# Supplementary Note: Contacts Between a 76-Residue Minibinder and a Peptidase A2 Domain Protein

## The site and the starting contacts

The target was a Peptidase A2 domain-containing protein from Sphingomonadaceae. Its binding site posed a mixed chemical problem: strands with exposed backbone, nonpolar patches between them, and charged residues at the rim. A binder had to satisfy all three at once. Every structure and every outcome below was computed; nothing was measured in an assay.

Target sequence: MATFGPNFPCLLALSLAAPQAGLAQSTAPPPVRPTIINSSADLAMRMTVPVTIDGSGPYQFVVDTGADRSVISRELADRLGLAPAGEATLQSMAGVERVPTVTVKRLGVAGLIIPHIDAPALAEENLGAQGLLGIDSLQNRRIIMNFSAQTLTIAEPGVREPVDPDTIVVTARSRYGQLVLVDAQIDGVPVTVIIDSGAQNTIGNPALRALLMKRHRKMTFISTYLIDVTGGHLAADVAMVSKVRIGGINLRQVVVAFADAHPFQRFGLQNRPAMLLGINTLRSFRRVSVDFAQRKVRFLLPGDV

Starting binder sequence: KERDLSPLVQLMSTSDADDKKRYIYFVGFDNKLYAVTLPKNKNTKITLKENKEKNTYELEIKSGDKSVTLKLKRKK

Modelled complex:
């Protein structure tokens, strides 16, 4: 089996394309009694919501709990003739760049109208969607990612969720307008976790990599690159982490890309083990609810069946 | 009480330095990390299907009219 050796890349000659906007919204036909994944999901099937731009739409925007600003694709901005609004400094996974902006007079989502946004305009190829809905549009809301139903809900903060014994509640802190989960653990050592619904990949920082290398001398790392929403390259090392504890949950066999990503510096986490928990890991749960007002994240476990 | 969650398949996609290739990573049932190399392309779909009777899984990668299927067997 030439495709299953960790030290020999499979020479599979299939093309891997950036995810197309909207494919994540289709309902996959389940077979009888699915156990975990029984979908036609693309690798970068981040969750989207319908958004209107100046009354036009709907367009599919990724809900990005890790982004402080909402973004529009350059191609959509050009098609709608949105007026240039100068440049802005964008902080991304690979660093800091100055990018062009356009004026969105009215952004409609979940029955709300958000007036006047000067949105960065980025290449749709790098976004993988027609836009990103950032924290500037999500603050004081609850974001409910239902992976079993493949739905995303933006809800009022005062709406109670049903109590479920399979729900684990983790407290977060607000830092720079983003929710930083307190304490997960690896090998009894605290690890700071940030939920990043806009990221396909779970990303760990160099301090976490160093911890794992010290504790697991035989661990294998594979050199690679990550591409961010600006097209910026970020060198990374991929490995499997055998166990990550979040609250009362032990996640097994977590695939992590280790990189010196800019958010770790921005949040003051360079010297502490930390990770950005991306969609590839979040899909292990039935549902993840991020409540910005209550500063809590709720994880609904899959059933025992 | 502590609960264990063993995701059946976790997929990660990364790129080479020139953004010409995609690397797809997954964890096999032997708890080893595997990588598959694909050319960069649009319209790629990755599907995992379970056959509980045979204790097997099929990881199917489709790109346009071409597809590759990897059969995975969980050891008892």
């Amino acid at each position: 089996m030439a495709t299953f050796g960790p030290n020999f890349p499979c020479l599979l000659a299939l093309s891997l394309a950036a995810p197309q906007a909207g494919l994540a919204q289709s309902t996959a036909p389940p077979p009888v009694r699915p156990t975990i994944i029984n979908s036609s999901a693309d690798l970068a099937m981040r969750m989207t919501v319908p958004v209107t731009i100046d009354g036009s739409g709907p367009y599919q925007f990724v809900v990005d709990t890790g982004a402080d600003r909402s973004v529009i694709s350059r191609e959509l901005a050009d098609r709608l003739g949105l007026a240039p609004a100068g440049e802005a400094t964008l902080q991304s996974m690979a660093g800091v760049e100055r990018v062009p902006t356009v004026t969105v007079k009215r952004l409609g989502v979940a029955g709300l109208i958000i007036p006047h946004i000067d949105a960065p305009a980025l290449a749709e190829e790098n976004l993988g969607a027609q836009g990103l809905l950032g924290i500037d549009s999500l603050q004081n809301r609850r974001i409910i990612m239902n992976f079993s139903a493949q739905t995303l809900t933006i809800a009022e903060p005062g709406v109670r969720e049903p109590v479920d014994p399979d729900t684990i509640v983790v407290t977060a802190r607000s830092r720079y307008g983003q929710l930083v989960l307190v304490d997960a653990q690896i090998d009894g050592v605290p690890v700071t976790v940030i939920i990043d619904s806009g990221a396909q990949n779970t990303i760990g920082n160099p301090a976490l990599r160093a911890l794992l290398m010290k504790r697991h001398r035989k661990m294998t790392f594979i050199s690679t690159y990550l591409i961010d929403v600006t097209g910026g390259h970020l060198a990374a090392d991929v490995a499997m982490v055998s166990k990550v504890r979040i609250g009362g949950i032990n996640l097994r066999q977590v695939v992590v890309a280790f990189a010196d990503a800019h958010p770790f510096q921005r949040f003051g986490l360079q010297n502490r083990p930390a990770m950005l928990l991306g969609i590839n890991t979040l899909r292990s749960f039935r549902r993840v609810s991020v409540d910005f007002a209550q500063r809590k994240v709720r994880f609904l476990l899959p059933g025992d069946v | 009480k502590e609960r264990d969650l063993s995701p059946l398949v976790q997929l990660m996609s990364t790129s080479d330095a020139d953004d010409k290739k995609r690397y797809i990573y997954f964890v096999g049932f032997d708890n080893k990390l595997y990588a598959v190399t694909l050319p960069k392309n649009k319209n790629t779909k990755i599907t995992l299907k379970e056959n509980k009777e045979k204790n097997t899984y099929e990881l199917e990668i489709k790109s346009g009219d071409k597809s590759v299927t990897l059969k995975l067997k969980r050891k008892k």

In the starting model, the binder's R3 and D4 formed salt bridges with target D166 and R252, while L5 packed among L251, S284, F285 and P302. M12 sat against N201, V238, V255, V256 and A257. T14 and S15 ran along the target strand at T224 and Y225. Each round below was compared with the baseline, the best design up to that point.

## Strand 2 opposite V254 and V255

The opening round made one change, Q10->N. Q10, on the binder's second strand, packed on target V254 and V255. Once Q10->N was made, the predicted interaction was preserved much as in the baseline. N10 kept both valines, and its side chain added hydrogen bonds to the backbone of V255 and to N280. The contacts do not show why these brought no net gain. The baseline stayed as it was.

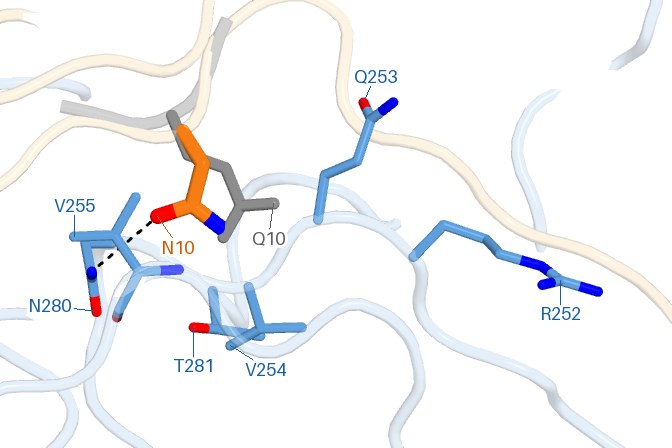
Close-up of Q10->N, with the old side chain gray, the new one orange, and target residues including V254, V255 and N280 blue. Throughout, dashed lines are the polar contacts of just the one model drawn; some don't hold up in repeat predictions, and the text doesn't count them.

The next round repeated Q10->N and added N31->G and Y34->H. N31 packed on target Q253; the Y34 side chain hydrogen-bonded to the backbone of F4 and packed on F4 and G5. With all three in place, the binder's predicted affinity climbed. N10 now reached the backbone of Q253 as well as N280, G31 only skimmed M240 and Q253, and H34 touched nothing steadily. Because Q10->N alone had been neutral, the gain needed at least one of the other changes, though the contacts do not say how. This triple variant became the baseline.

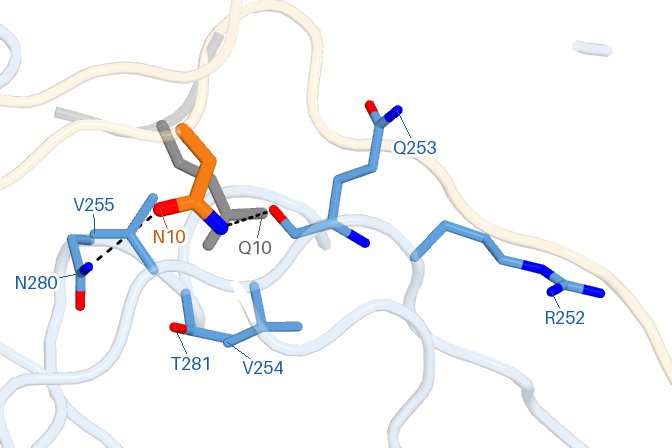
Close-up of Q10->N in the variant that also carried N31->G and Y34->H, with target residues including Q253, V254 and N280.

## The first strand at D166 and the neighboring turn

This round combined R3->L, N10->H and A17->H. R3 held target D166 by a salt bridge, paired through its backbone with G248 and N250, and packed on L301. N10 had the contacts just described, and A17 packed on Y225 with a backbone hydrogen bond to H233. Binding was predicted to be poorer. L3 packed on I249 and P302, H10 lost the hydrogen bonds of N10, and H17 kept A17's contacts. The E2 salt bridge to R245 also disappeared. A likely contributor is that leucine has no charge to offer D166. The baseline was kept.

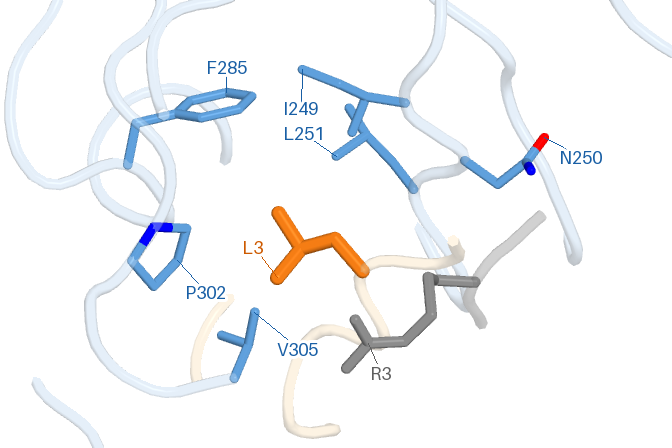
Close-up of R3->L, with the old binder laid onto the new pose, near target I249, L251 and P302.

G28->A was then tried alone. G28, on strand 3, made only slight contact with target Q253. According to the prediction, the change made the binder better at holding the target. A28 still touched Q253 only lightly, while neighboring V27 gained packing on V255 and N10 lost its hydrogen bond to the Q253 backbone. These small shifts do not fully explain the gain, but it belongs to this change alone. A28 joined the baseline.

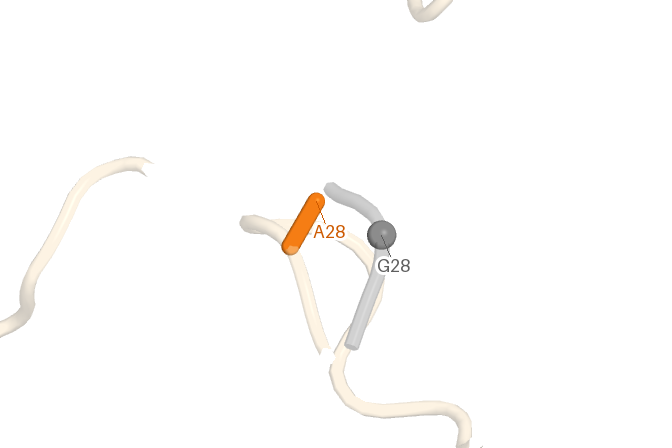
Close-up of G28->A, where no target residue lies close enough to be drawn.

S13->E, A28->I and L33->V came together next. S13 packed on target F4 and made a backbone hydrogen bond to N201; A28 lay lightly by Q253; L33 packed on A239 and V255. In simulations of the complex, this variant was predicted to bind far less favorably than the baseline. No trustworthy pose emerged, so there are no new contacts to interpret. Placing glutamate's charge beside nonpolar F4 may have hurt, but the three changes cannot be separated. The baseline stood.

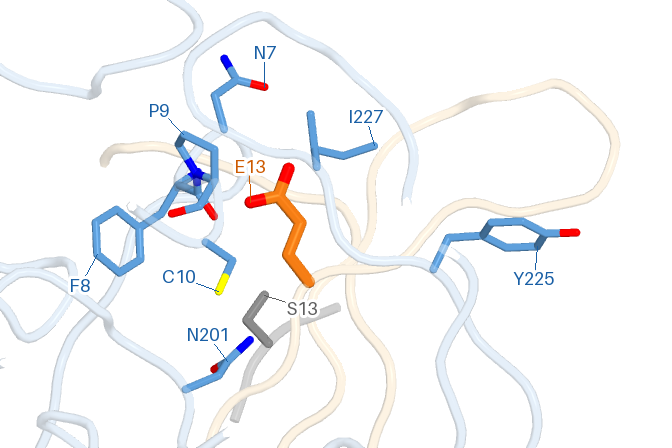
Close-up of S13->E, with the variant laid onto the earlier design's pose, near target F8, N201 and Y225.

The following round made R3->Y, R22->G and N43->A. R3 still bridged to D166, and its side chain also hydrogen-bonded to the backbone of P165. R22 grazed P6, and N43 had no steady contact. Once these changes were made, the predicted interaction was undermined. Y3 merely brushed N250, G22 and A43 touched nothing steadily, and the K40 salt bridge to E125 was lost. Tyrosine, like leucine, lacks the positive charge that suits D166, a probable factor here. The baseline did not move.

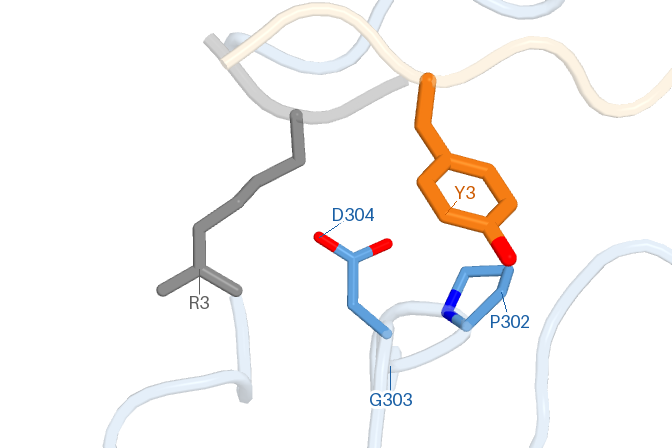
Close-up of R3->Y, with the old binder laid onto the new pose, near target P302, G303 and D304.

## The central strands facing N201, V255 and N280

L11->N, K42->R and L48->Y were tried together. L11 lightly touched target N280; K42 and L48 had no steady contacts. With these changes, the predicted affinity slipped badly. N11 packed on V254 and V255 and hydrogen-bonded to N280, contacts that N10 gave up. T14 likewise took over S13's backbone hydrogen bond to N201. The strand appears to have slid by one residue, perhaps because a second asparagine could compete for the polar site. The baseline was retained.

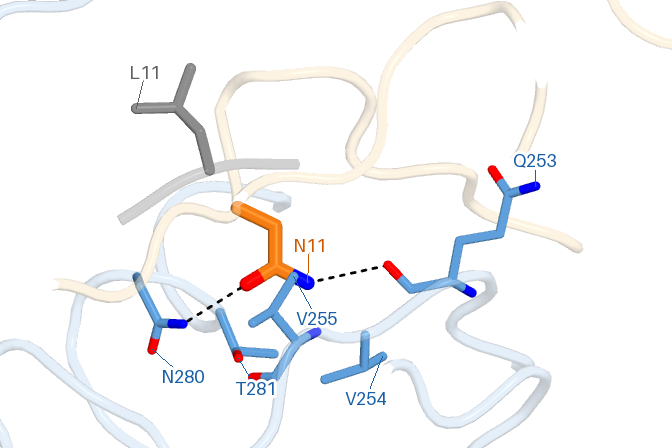
Close-up of L11->N, with the old binder laid onto the new pose, near target V254, V255 and N280.

Another round joined S6->V, M12->W and L48->Y. S6 touched R252 faintly, M12 packed on N201, V238, V255, V256 and A257, and L48 was free of the target. Binding was predicted to be poorer. W12 spread over N201, T224, L226, V238, V255, A257 and N280, and V6 packed on R252, but N10 lost V254 and its hydrogen bond to N280. Tryptophan's bulk may have displaced its neighbors. The earlier baseline remained.

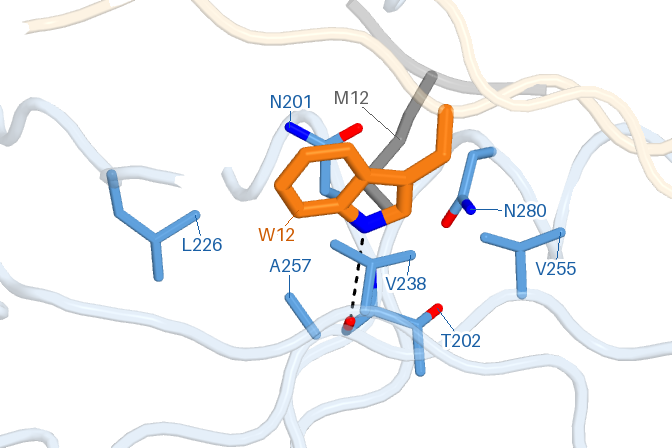
Close-up of M12->W, with the old binder laid onto the new pose, near target N201, V238 and V255.

N10->F, S15->F and R22->M followed. N10 packed on V254, V255 and N280 and hydrogen-bonded to N280 and T281. S15 packed on I227 and paired through its backbone with T224 and Y225; R22 grazed P6. According to the prediction, these changes made the binder much worse at holding the target. F10 packed on Q253, V254, V255, T281 and S284, F15 kept the backbone pairing, and M22 still grazed P6. One plausible cost is that phenylalanine's side chain cannot hydrogen-bond to N280 or T281. Nothing was carried forward.

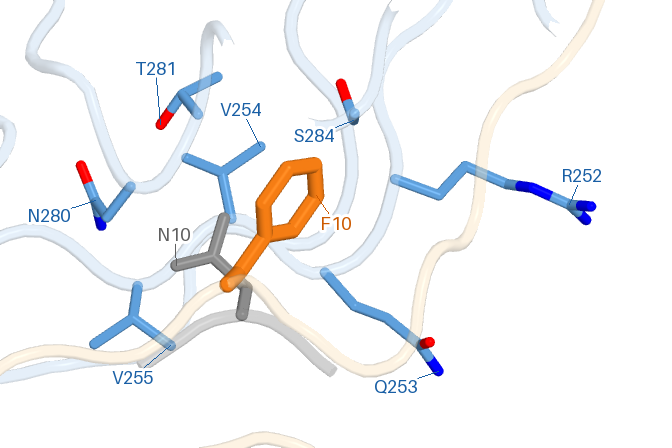
Close-up of N10->F, near target V254, V255, N280 and T281.

P7->W, Y25->S and F29->A were grouped next. P7 lightly touched R252, Q253 and S284, Y25 packed on I222 and V238, and F29 skimmed Q253. In simulations of the complex, this variant was predicted to bind less favorably than the baseline. W7 and A29 had no steady contacts, and S25 only grazed I222 and V238. Small, polar serine probably covers that nonpolar pair less well than tyrosine. The baseline was unchanged.

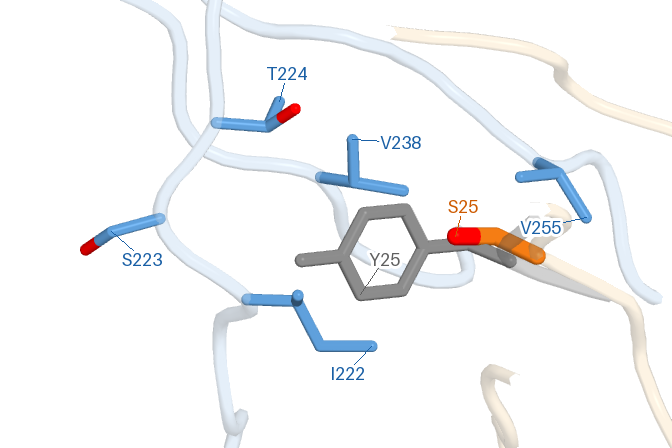
Close-up of Y25->S, near target I222, T224 and V238.

## The edge of strand 2 near L43 and A44

L11->V and S13->I were made together. L11 touched N280 lightly, while S13 packed on F4 and made its backbone hydrogen bond to N201. Once both were made, the predicted interaction was strengthened. V11 packed on L43, and I13 packed on A44 while keeping the bond to N201. L8 and L48 also gained I37. Greater nonpolar contact is a reasonable explanation, though the two changes were not separated. Both entered the baseline.

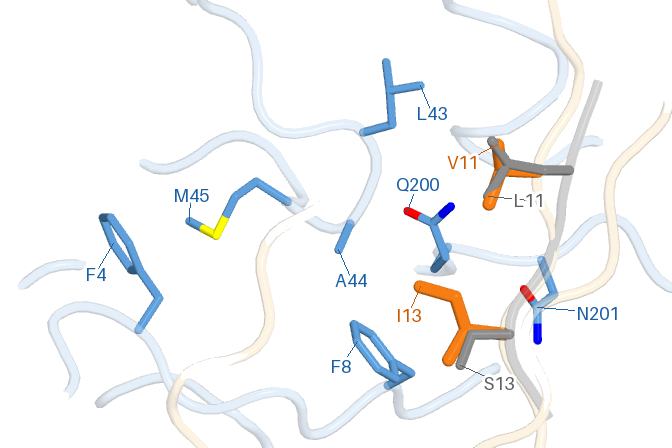
Close-up of S13->I and L11->V, near target F8, L43, A44 and N201.

M12->F, I46->E and K49->Q came next. M12 kept its five central contacts, I46 packed on L43 and A44 and paired through its backbone with L43, and K49 packed on S39. With these changes, the predicted affinity fell sharply. No reliable pose was found. Glutamate's charge fits poorly against L43 and A44, but the blame cannot be assigned to one change. The baseline held.

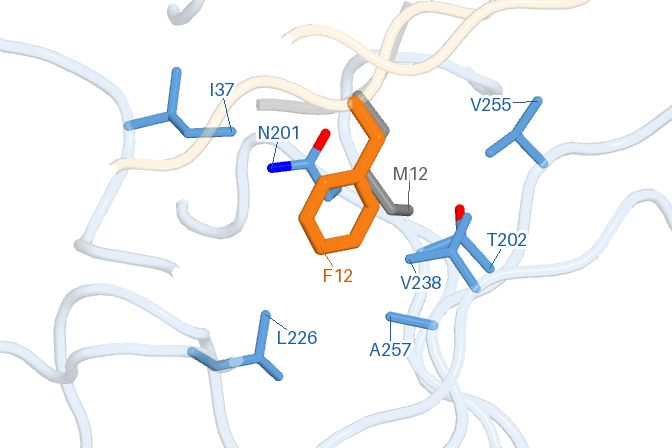
Close-up of M12->F, near target N201, V238, V255 and A257.

Y23->L and K42->H were then paired. Y23 only brushed T224, and K42 had no steady contact. Binding was predicted to be comparable. Neither new residue touched the target steadily. Elsewhere, S6 gained R252 while I13 lost A44, so contacts were exchanged without an evident net effect. The baseline was left alone.

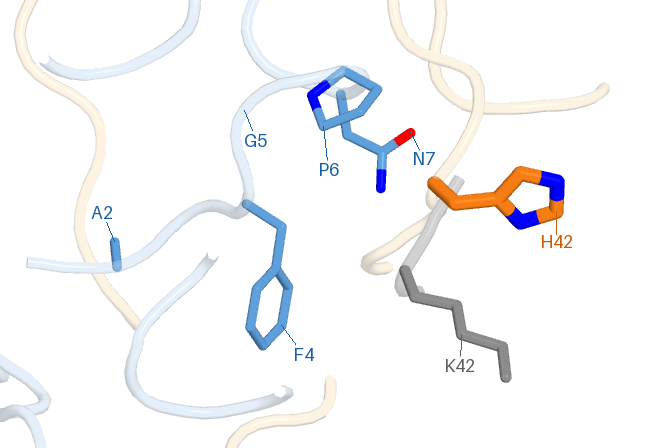
Close-up of K42->H, near target F4, G5 and P6.

## The loops beside R252 and Y225

This round made S6->M, A17->P and K71->H. S6 lightly touched P34 and R252, A17 packed on Y225 with a backbone hydrogen bond to H233, and K71 was away from the target. According to the prediction, the binder became better at holding the target. M6 packed on R252 and Q253, and P17 on S223, T224 and Y225, without the bond to H233; H71 remained out of contact. Methionine's larger nonpolar side chain may have helped, though no change was isolated. All three were carried forward.

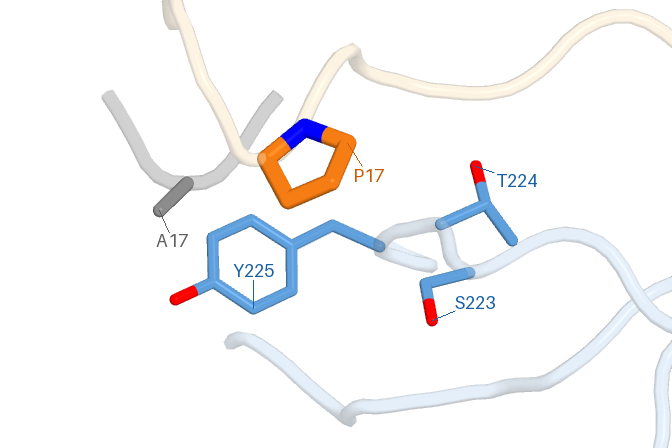
Close-up of A17->P, with the old binder laid onto the new pose, near target S223, T224 and Y225.

## The face toward T224 and V238

F26->L was tested alone. F26 packed on I222, T224 and V238. In simulations of the complex, the variant was predicted to bind about as favorably as the baseline. L26 kept only V238, and S15 lost its packing on I227. Leucine is smaller but still nonpolar, which may be enough here. The baseline stayed in place.

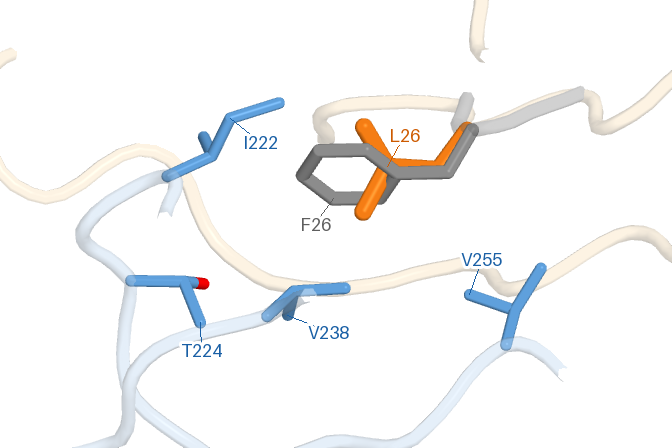
Close-up of F26->L, near target I222, T224 and V238.

V11->Q, I13->H and T14->I were combined. V11 lightly touched L43 and N280, I13 packed on F8 and A44, and the T14 side chain hydrogen-bonded to T224. With these made, the predicted interaction was preserved much as before. Q11 packed on M45, H13 kept only the backbone bond to N201, and I14 packed on T224, Y225, L226 and V238. Added packing at I14 may have offset losses elsewhere. The baseline was not replaced.

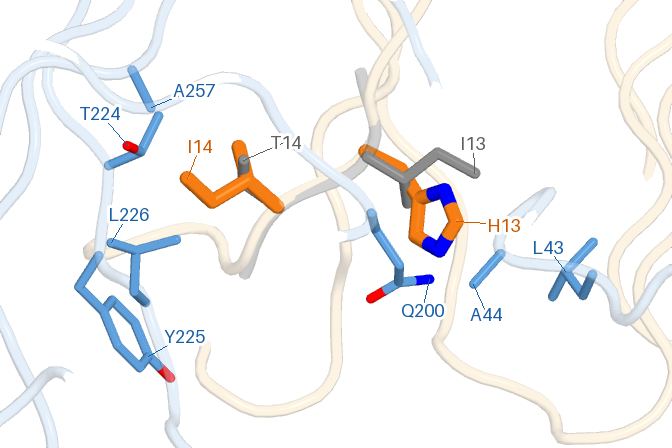
Close-up of T14->I and I13->H, near target A44, T224, Y225 and L226.

M12->E and A28->I were tried as a pair. M12 still packed on N201, V238, V255, V256 and A257; A28 packed on M240 and Q253 with a backbone hydrogen bond to Q253. The predicted affinity slipped by a wide margin. E12 hydrogen-bonded to N201 and N280 but lost V238, V256 and A257, while I28 packed on M240, Q253 and V255. A charged side chain is a poor match for that largely nonpolar pocket, a likely contributor. The baseline stood.

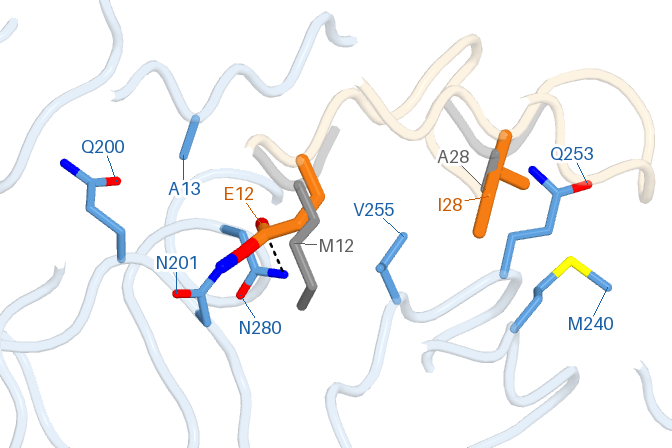
Close-up of M12->E and A28->I, near target N201, M240, Q253 and V255.

The best design was therefore the baseline set by S6->M, A17->P and K71->H, together with the changes it had inherited. It was predicted to bind far more favorably than the starting design, with a confidently modeled interface.

Final binder sequence: KERDLMPLVNVMITSDPDDKKRYIYFVAFDGKLHAVTLPKNKNTKITLKENKEKNTYELEIKSGDKSVTLHLKRKK

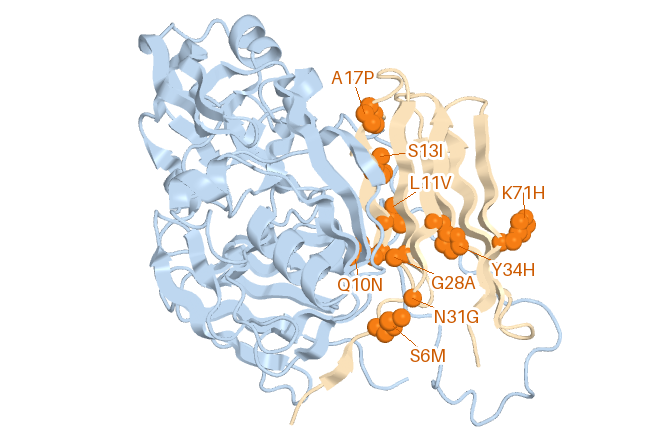
The whole final complex, with the target pale blue, the binder pale orange, and side chains that differ from the start shown as orange spheres.

## What this target wants from a binder

The predictions favor a positive charge at position 3, facing target D166: leucine and tyrosine both accompanied losses there, though never alone. E2 and D4 complement R245 and R252, and L5 fills the nonpolar pocket around L251, F285 and P302.

At position 10, a compact polar side chain suits V255 and N280. Asparagine and glutamine were predicted to be equivalent, while histidine and phenylalanine appeared only in weaker combinations. Position 12 favors methionine against V238, V255 and A257; tryptophan, phenylalanine and glutamate all came with losses, again in company.

Positions 11 and 13 accept valine and isoleucine near L43 and A44, but glutamine and histidine were tolerated in one combination, so nonpolar character is not strictly required. Position 14 accepts threonine or isoleucine, and position 26 phenylalanine or leucine. Tyrosine at 25 seems preferable to serine, though that comparison was not made alone. At 28, alanine alone improved on glycine, whereas isoleucine appeared only in much weaker combinations. Methionine at 6 and proline at 17 belong to a favorable set whose individual shares are unknown.

What to avoid, on these predictions, is a negative charge facing the nonpolar surface: glutamate at 12, 13 or 46 always accompanied a large predicted loss, although other changes were present each time.